# Substitutions in a nanobody against the ribonuclease VapC

An arginine on a loop of the bacterial ribonuclease VapC marks one edge of this binding site. The rest is mostly helical, with hydrophobic side chains bordered by charged ones. The binder is a 112-residue nanobody. Nothing here has been assayed: all structures and effects on binding are model predictions.

Target sequence: MKAYVLDTNVFVAAFRSDIGGSRQVLEAARARRFDLLLSVPLMLEYESVLTRPEHLAASRASKEDVSAVLDELASVGKRVELMIRTRPRLPDPNDWMVLETAINGRADAIVTFNDRDFRPVATRFRCSVVRPGEVIRGLAEETE

Starting nanobody: EVQLVESGGGLVQAGGSLRLSCVASGITLSSPKLAWYRQPPGNERDWVATILLFVTTYADSVKGRFTVSRDNAKNTLYLQMNSLEPEDTATYYCWDDFNRIWGQGTLVTVSS

Numbering runs sequentially along each chain, without an antibody scheme. Each design is built on, and compared with, the best so far, called the parent.

## Phe54Met

In terms of predicted binding, Phe54Met is a large improvement over the parent. In CDR2, phenylalanine lies against the target's Leu26, Glu27, Arg30, Val69, Glu72 and Leu73. Methionine keeps all but Leu26 and adds a backbone hydrogen bond with Arg30, perhaps because a flexible chain fits between these helices better than a rigid ring.

Elsewhere, the binder's Phe98 reaches target Ser59, while its Val55 leaves Ala68 and its Asp97 loses a backbone hydrogen bond with Arg60. This design becomes the parent.

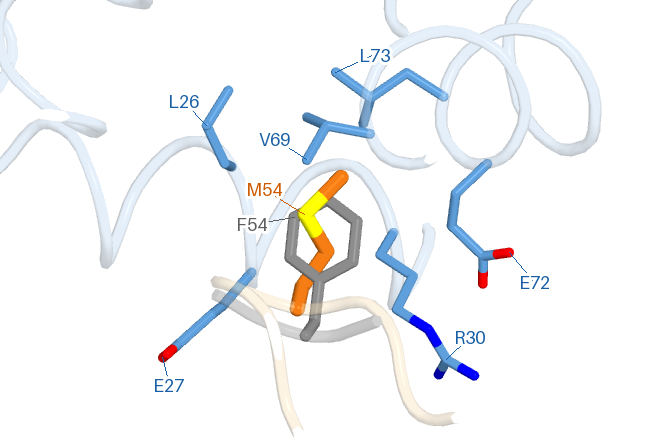
Phe54Met, with the old side chain gray, the new one orange, and target Leu26, Glu27, Arg30, Val69, Glu72 and Leu73 blue. Throughout, dashed lines are the polar contacts of just the one model drawn; only those that persist from model to model count as bonds in the text.

## Ser31Leu and Phe98Met

Ser31Leu and Phe98Met in the binder are expected to lower affinity sharply. In the parent, Ser31 of CDR1 grazes target Arg23, and Phe98 of CDR3 rests on Ser59 and Arg60, with a backbone hydrogen bond to the latter. The variant has no reliable placement on the target, and neither substitution can be blamed alone.

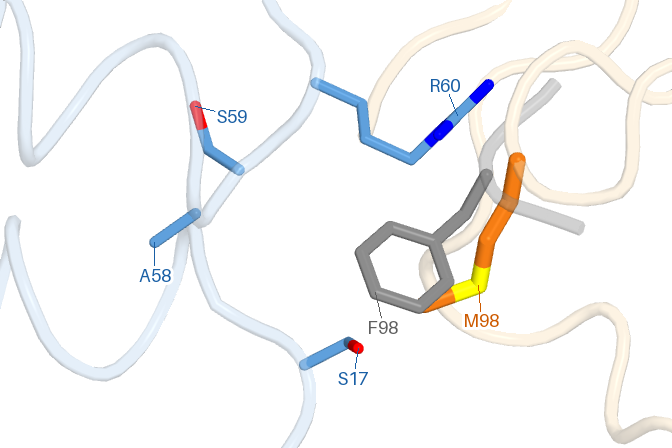
Phe98Met near target Ser17, Ala58, Ser59 and Arg60.

## Arg100Tyr

The binder with Arg100Tyr is a weaker predicted hit than the parent. Arg100, in CDR3, only brushes target Arg60, whereas tyrosine lies against it. Removing a like charge and adding contact both look helpful, so the contacts do not explain the loss.

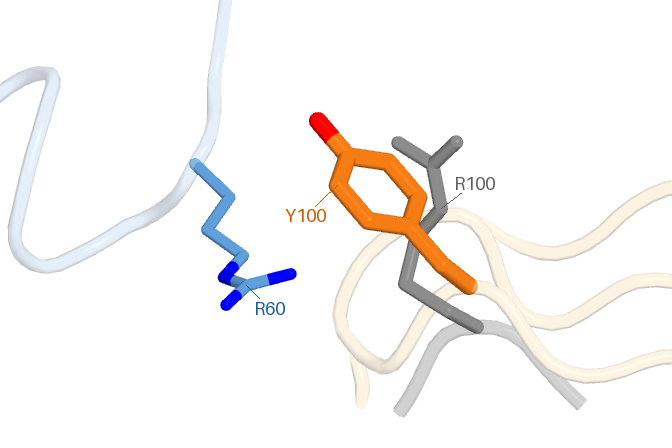
Arg100Tyr beside target Arg60.

## Lys33Tyr and Met54Phe

Modeling suggests that, with Lys33Tyr and Met54Phe, the binder loses much of its affinity. Lys33, in CDR1, forms a salt bridge with target Asp65 that neutral tyrosine cannot make. Restoring Phe54 also undoes the earlier favorable substitution. No dependable pose emerges, and both changes may contribute.

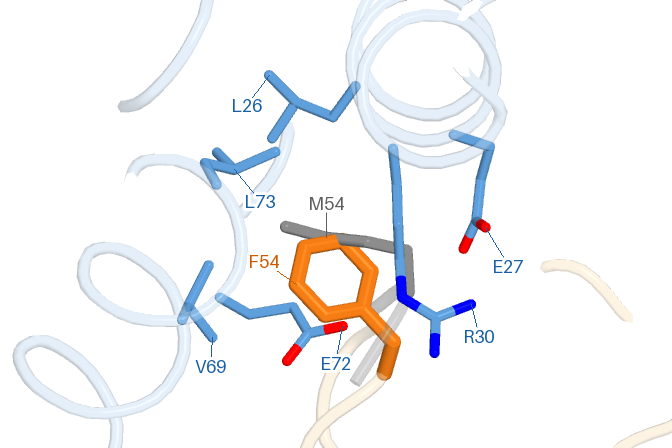
Met54Phe among target Leu26, Glu27, Arg30, Val69, Glu72 and Leu73.

## Lys33His

For predicted binding, Lys33His is a large step backward. Changing this position alone is enough to leave the binder's placement uncertain. Histidine is shorter than lysine and mostly uncharged at neutral pH, so the likely cause is loss of the salt bridge to target Asp65, which tyrosine also forfeits.

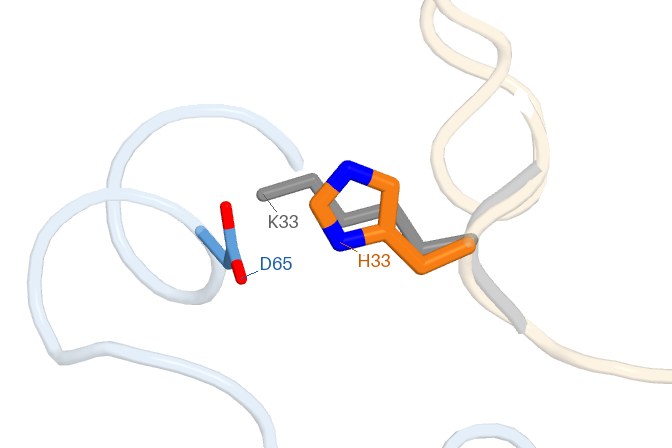
Lys33His laid onto the parent's pose, beside target Asp65.

## Asp97Asn and Arg100Gln

Asp97Asn and Arg100Gln are together expected to raise affinity. Both original CDR3 residues make only marginal contact with target Arg60. Now Asn97 hydrogen-bonds to its backbone and Gln100 settles against it.

An amide can donate a hydrogen bond where a carboxylate cannot, and glutamine can approach arginine without repulsion. Either or both could account for the gain. The pair is carried forward.

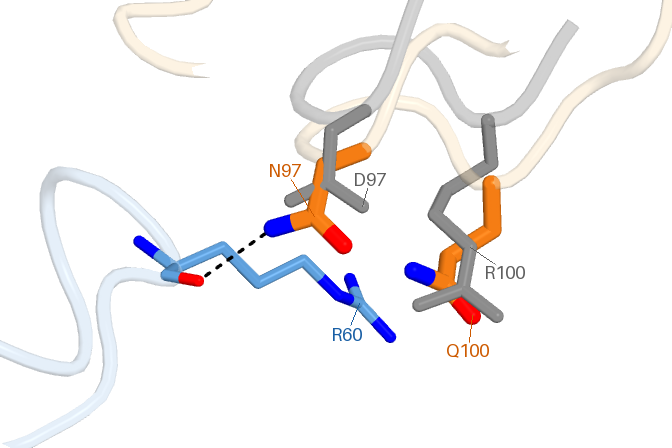
Asp97Asn and Arg100Gln around target Arg60.

## Leu53Phe

The binder with Leu53Phe is a much weaker predicted hit. Leu53, in CDR2, nestles among the target's Ala14, Phe15, Arg23 and Val69. With phenylalanine, the model finds no convincing arrangement. The ring is also hydrophobic, which suggests that its size or shape is the problem.

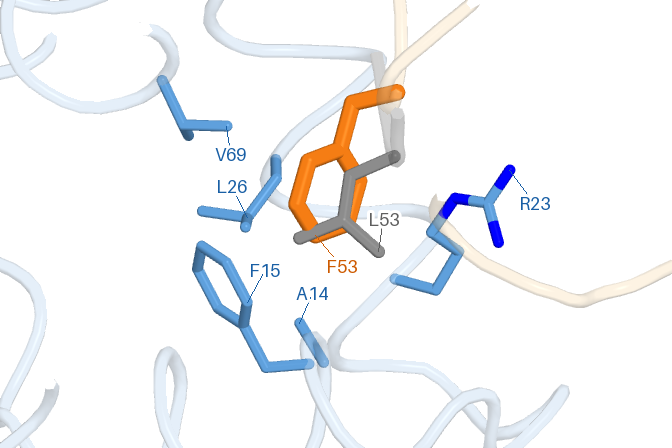
Leu53Phe among target Ala14, Phe15, Arg23, Leu26 and Val69.

## Ser31Gly and Phe98Trp

Modeling suggests a steep loss of affinity upon Ser31Gly and Phe98Trp. The parent's light touch on target Arg23 and its packing against Ser59 and Arg60 give way to an unresolved pose. Glycine may loosen CDR1, or tryptophan may crowd the target loop, but this design cannot separate the two.

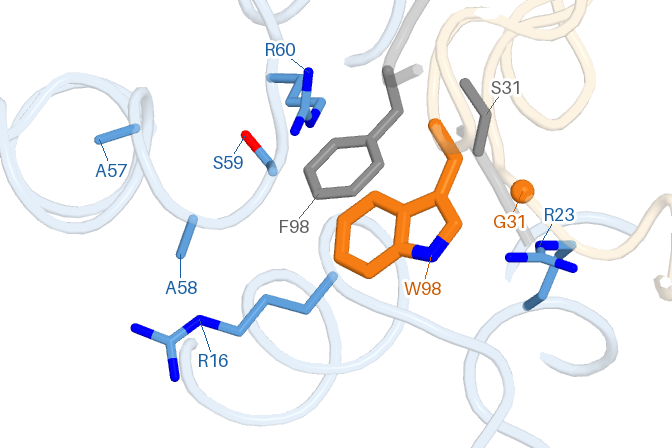
Phe98Trp and Ser31Gly with target Arg16, Arg23, Ala57, Ala58, Ser59 and Arg60.

## Phe98Leu

In terms of computed binding, Phe98Leu improves on the parent. Leucine meets the same target residues as phenylalanine, Ser59 and Arg60, so no new partner explains the gain. A compact hydrophobic side chain may simply sit more comfortably against this loop. Leu98 joins the parent.

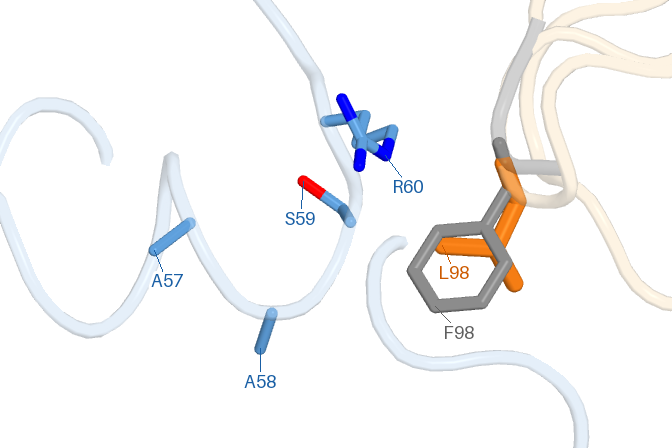
Phe98Leu against target Ala57, Ala58, Ser59 and Arg60.

## Gln100Trp

Gln100Trp in the binder is expected to lower affinity. Both side chains lean on target Arg60, and the contacts show no clear cause. Since tyrosine also fared worse here than the residue it replaced, a bulky aromatic group seems ill suited to this position.

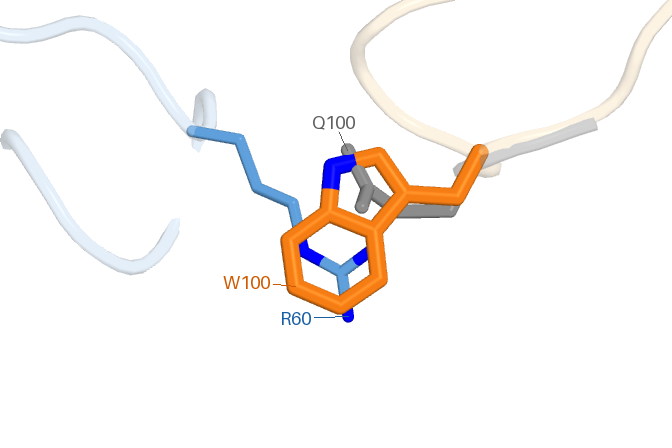
Gln100Trp beside target Arg60.

## Ser31Asp and Pro32Val

The binder with Ser31Asp and Pro32Val is a far weaker predicted hit than the parent. Where serine hardly reaches target Arg23, aspartate presses against it, forms a salt bridge and also hydrogen-bonds to Ser17. Valine keeps proline's contact with target Phe15 but trades Ser59 for Ser17.

The neighboring binder residue, Ser30, loses its backbone hydrogen bond with Arg23. A change in the shape of CDR1 may outweigh the new polar contacts, though the cost cannot be assigned to either substitution.

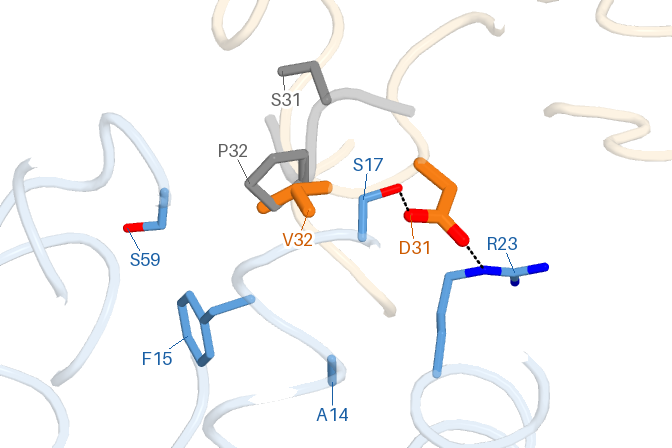
Ser31Asp and Pro32Val near target Ala14, Phe15, Ser17, Arg23 and Ser59.

## Leu53Gly

Modeling suggests that Leu53Gly costs the binder much of its affinity. Leucine's packing against target Ala14, Phe15, Arg23 and Val69 disappears, replaced by a backbone hydrogen bond with Arg23, and the nanobody shifts.

Binder Ser30 moves from Arg23 to Asp18 and Ile19, Pro32 exchanges Phe15 for Arg16, and Met54 loses Glu27. Taken with the phenylalanine result, this suggests a pocket that needs filling but has little spare room.

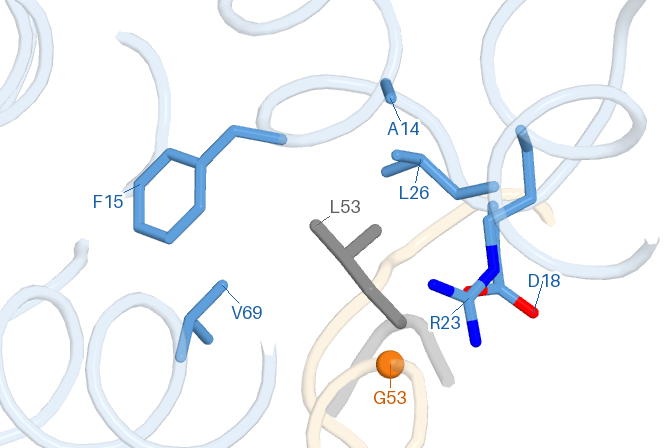
Leu53Gly with target Ala14, Phe15, Asp18, Arg23, Leu26 and Val69.

## Pro32Ala

For predicted binding, Pro32Ala is a major step back from the parent. Proline sits against target Phe15 and Ser59, while the alanine variant cannot be placed with confidence. Proline probably supplies both a nonpolar surface and a backbone constraint on CDR1. Valine, tried alongside Asp31, likewise lacks that constraint.

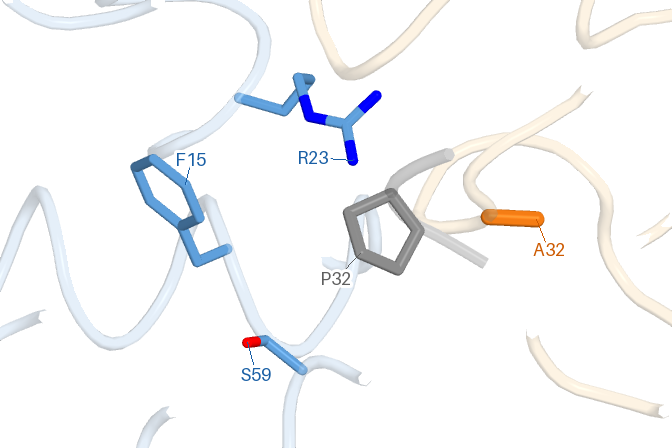
Pro32Ala near target Phe15, Arg23 and Ser59.

## Asn97Ile

Asn97Ile in the binder is expected to reduce affinity greatly. Isoleucine's side chain cannot make asparagine's hydrogen bond to the backbone of target Arg60, and it scarcely reaches that residue. Binder Leu98 also loses Ser59, suggesting that the bond helps hold CDR3 against the target loop.

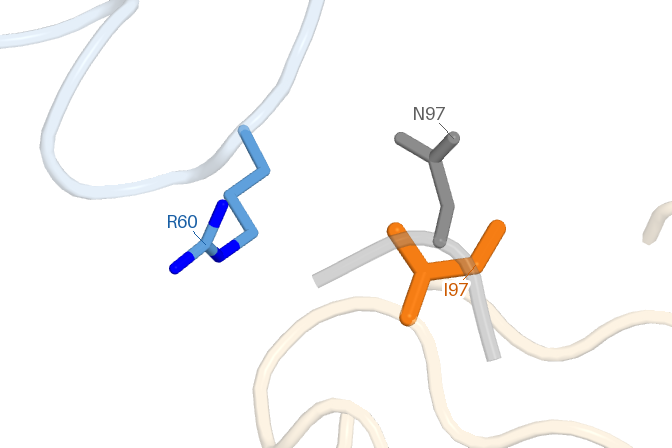
Asn97Ile beside target Arg60.

## Leu98Glu

The binder with Leu98Glu is a weaker predicted hit than the parent. Glutamate gains a backbone hydrogen bond with target Arg60 but gives up leucine's packing against Ser59 and Arg60. No salt bridge appears despite the opposite charges, so nonpolar contact seems more valuable here.

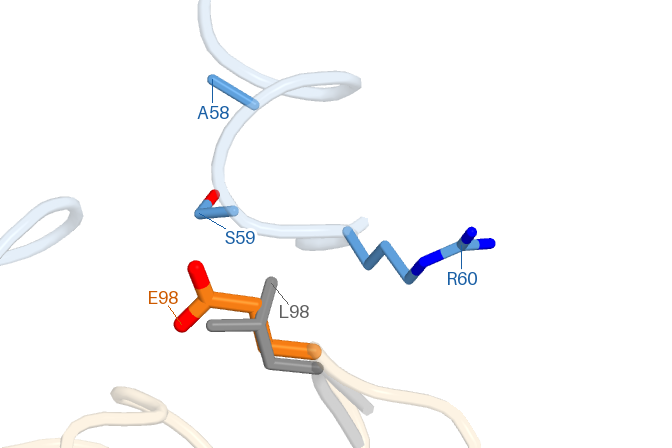
Leu98Glu near target Ala58, Ser59 and Arg60.

## Ser31Asn

Modeling suggests that, upon Ser31Asn, the binder loses affinity. Serine's faint contact with target Arg23 becomes a backbone hydrogen bond, which does not explain the decline. Every design that replaces Ser31 falls below its parent, but only this one tests the position alone.

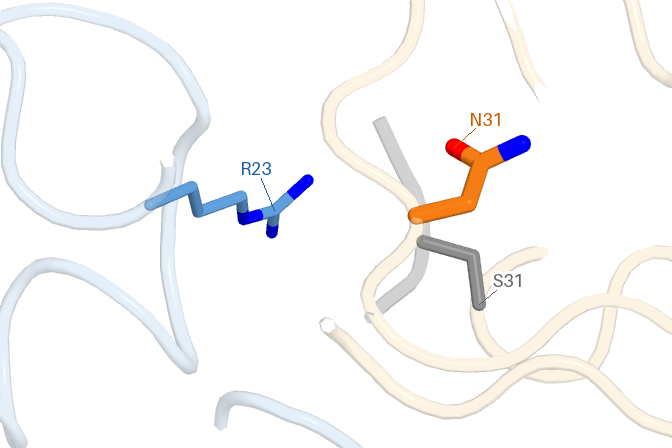
Ser31Asn beside target Arg23.

## The resulting nanobody

The best design carries Phe54Met, Asp97Asn, Phe98Leu and Arg100Gln. It is predicted to bind far better than the starting nanobody, with a confidently modeled interface.

Final sequence: EVQLVESGGGLVQAGGSLRLSCVASGITLSSPKLAWYRQPPGNERDWVATILLMVTTYADSVKGRFTVSRDNAKNTLYLQMNSLEPEDTATYYCWDNLNQIWGQGTLVTVSS

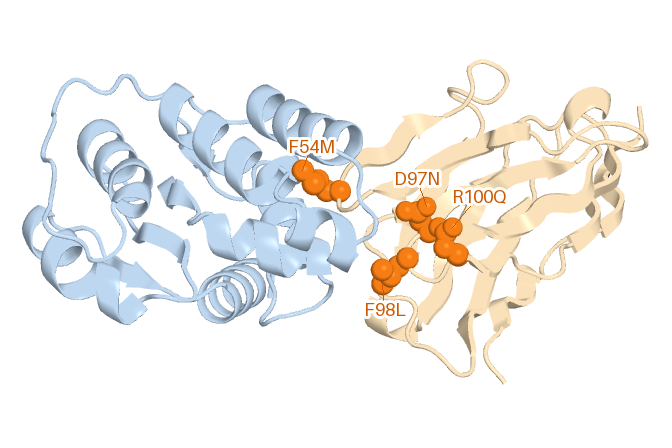
The final complex, with VapC pale blue, the nanobody pale orange, and side chains that differ from the start as orange spheres.

## What VapC wants from a binder

On the helical face, the predictions favor medium-sized hydrophobic side chains in CDR2: leucine at 53, beside target Phe15 and Val69, and methionine at 54, beside Val69 and Leu73. Binder Leu52 and Val55 also cover Val69 but remain untested. In CDR1, they favor Lys33 for its salt bridge to target Asp65, Pro32 against Phe15, and serine at 31.

Around target Arg60, they favor neutral CDR3 residues: Asn97 to bond with the backbone, Leu98 to pack against the loop, and Gln100, whose benefit is seen only together with Asn97.

The predictions argue against aromatic rings at binder positions 53, 54, 98 and 100, glycine at 53, isoleucine at 97, glutamate at 98, and giving up Pro32 or Lys33. An added hydrogen bond or salt bridge is not enough to justify a substitution, particularly when existing packing is lost with it.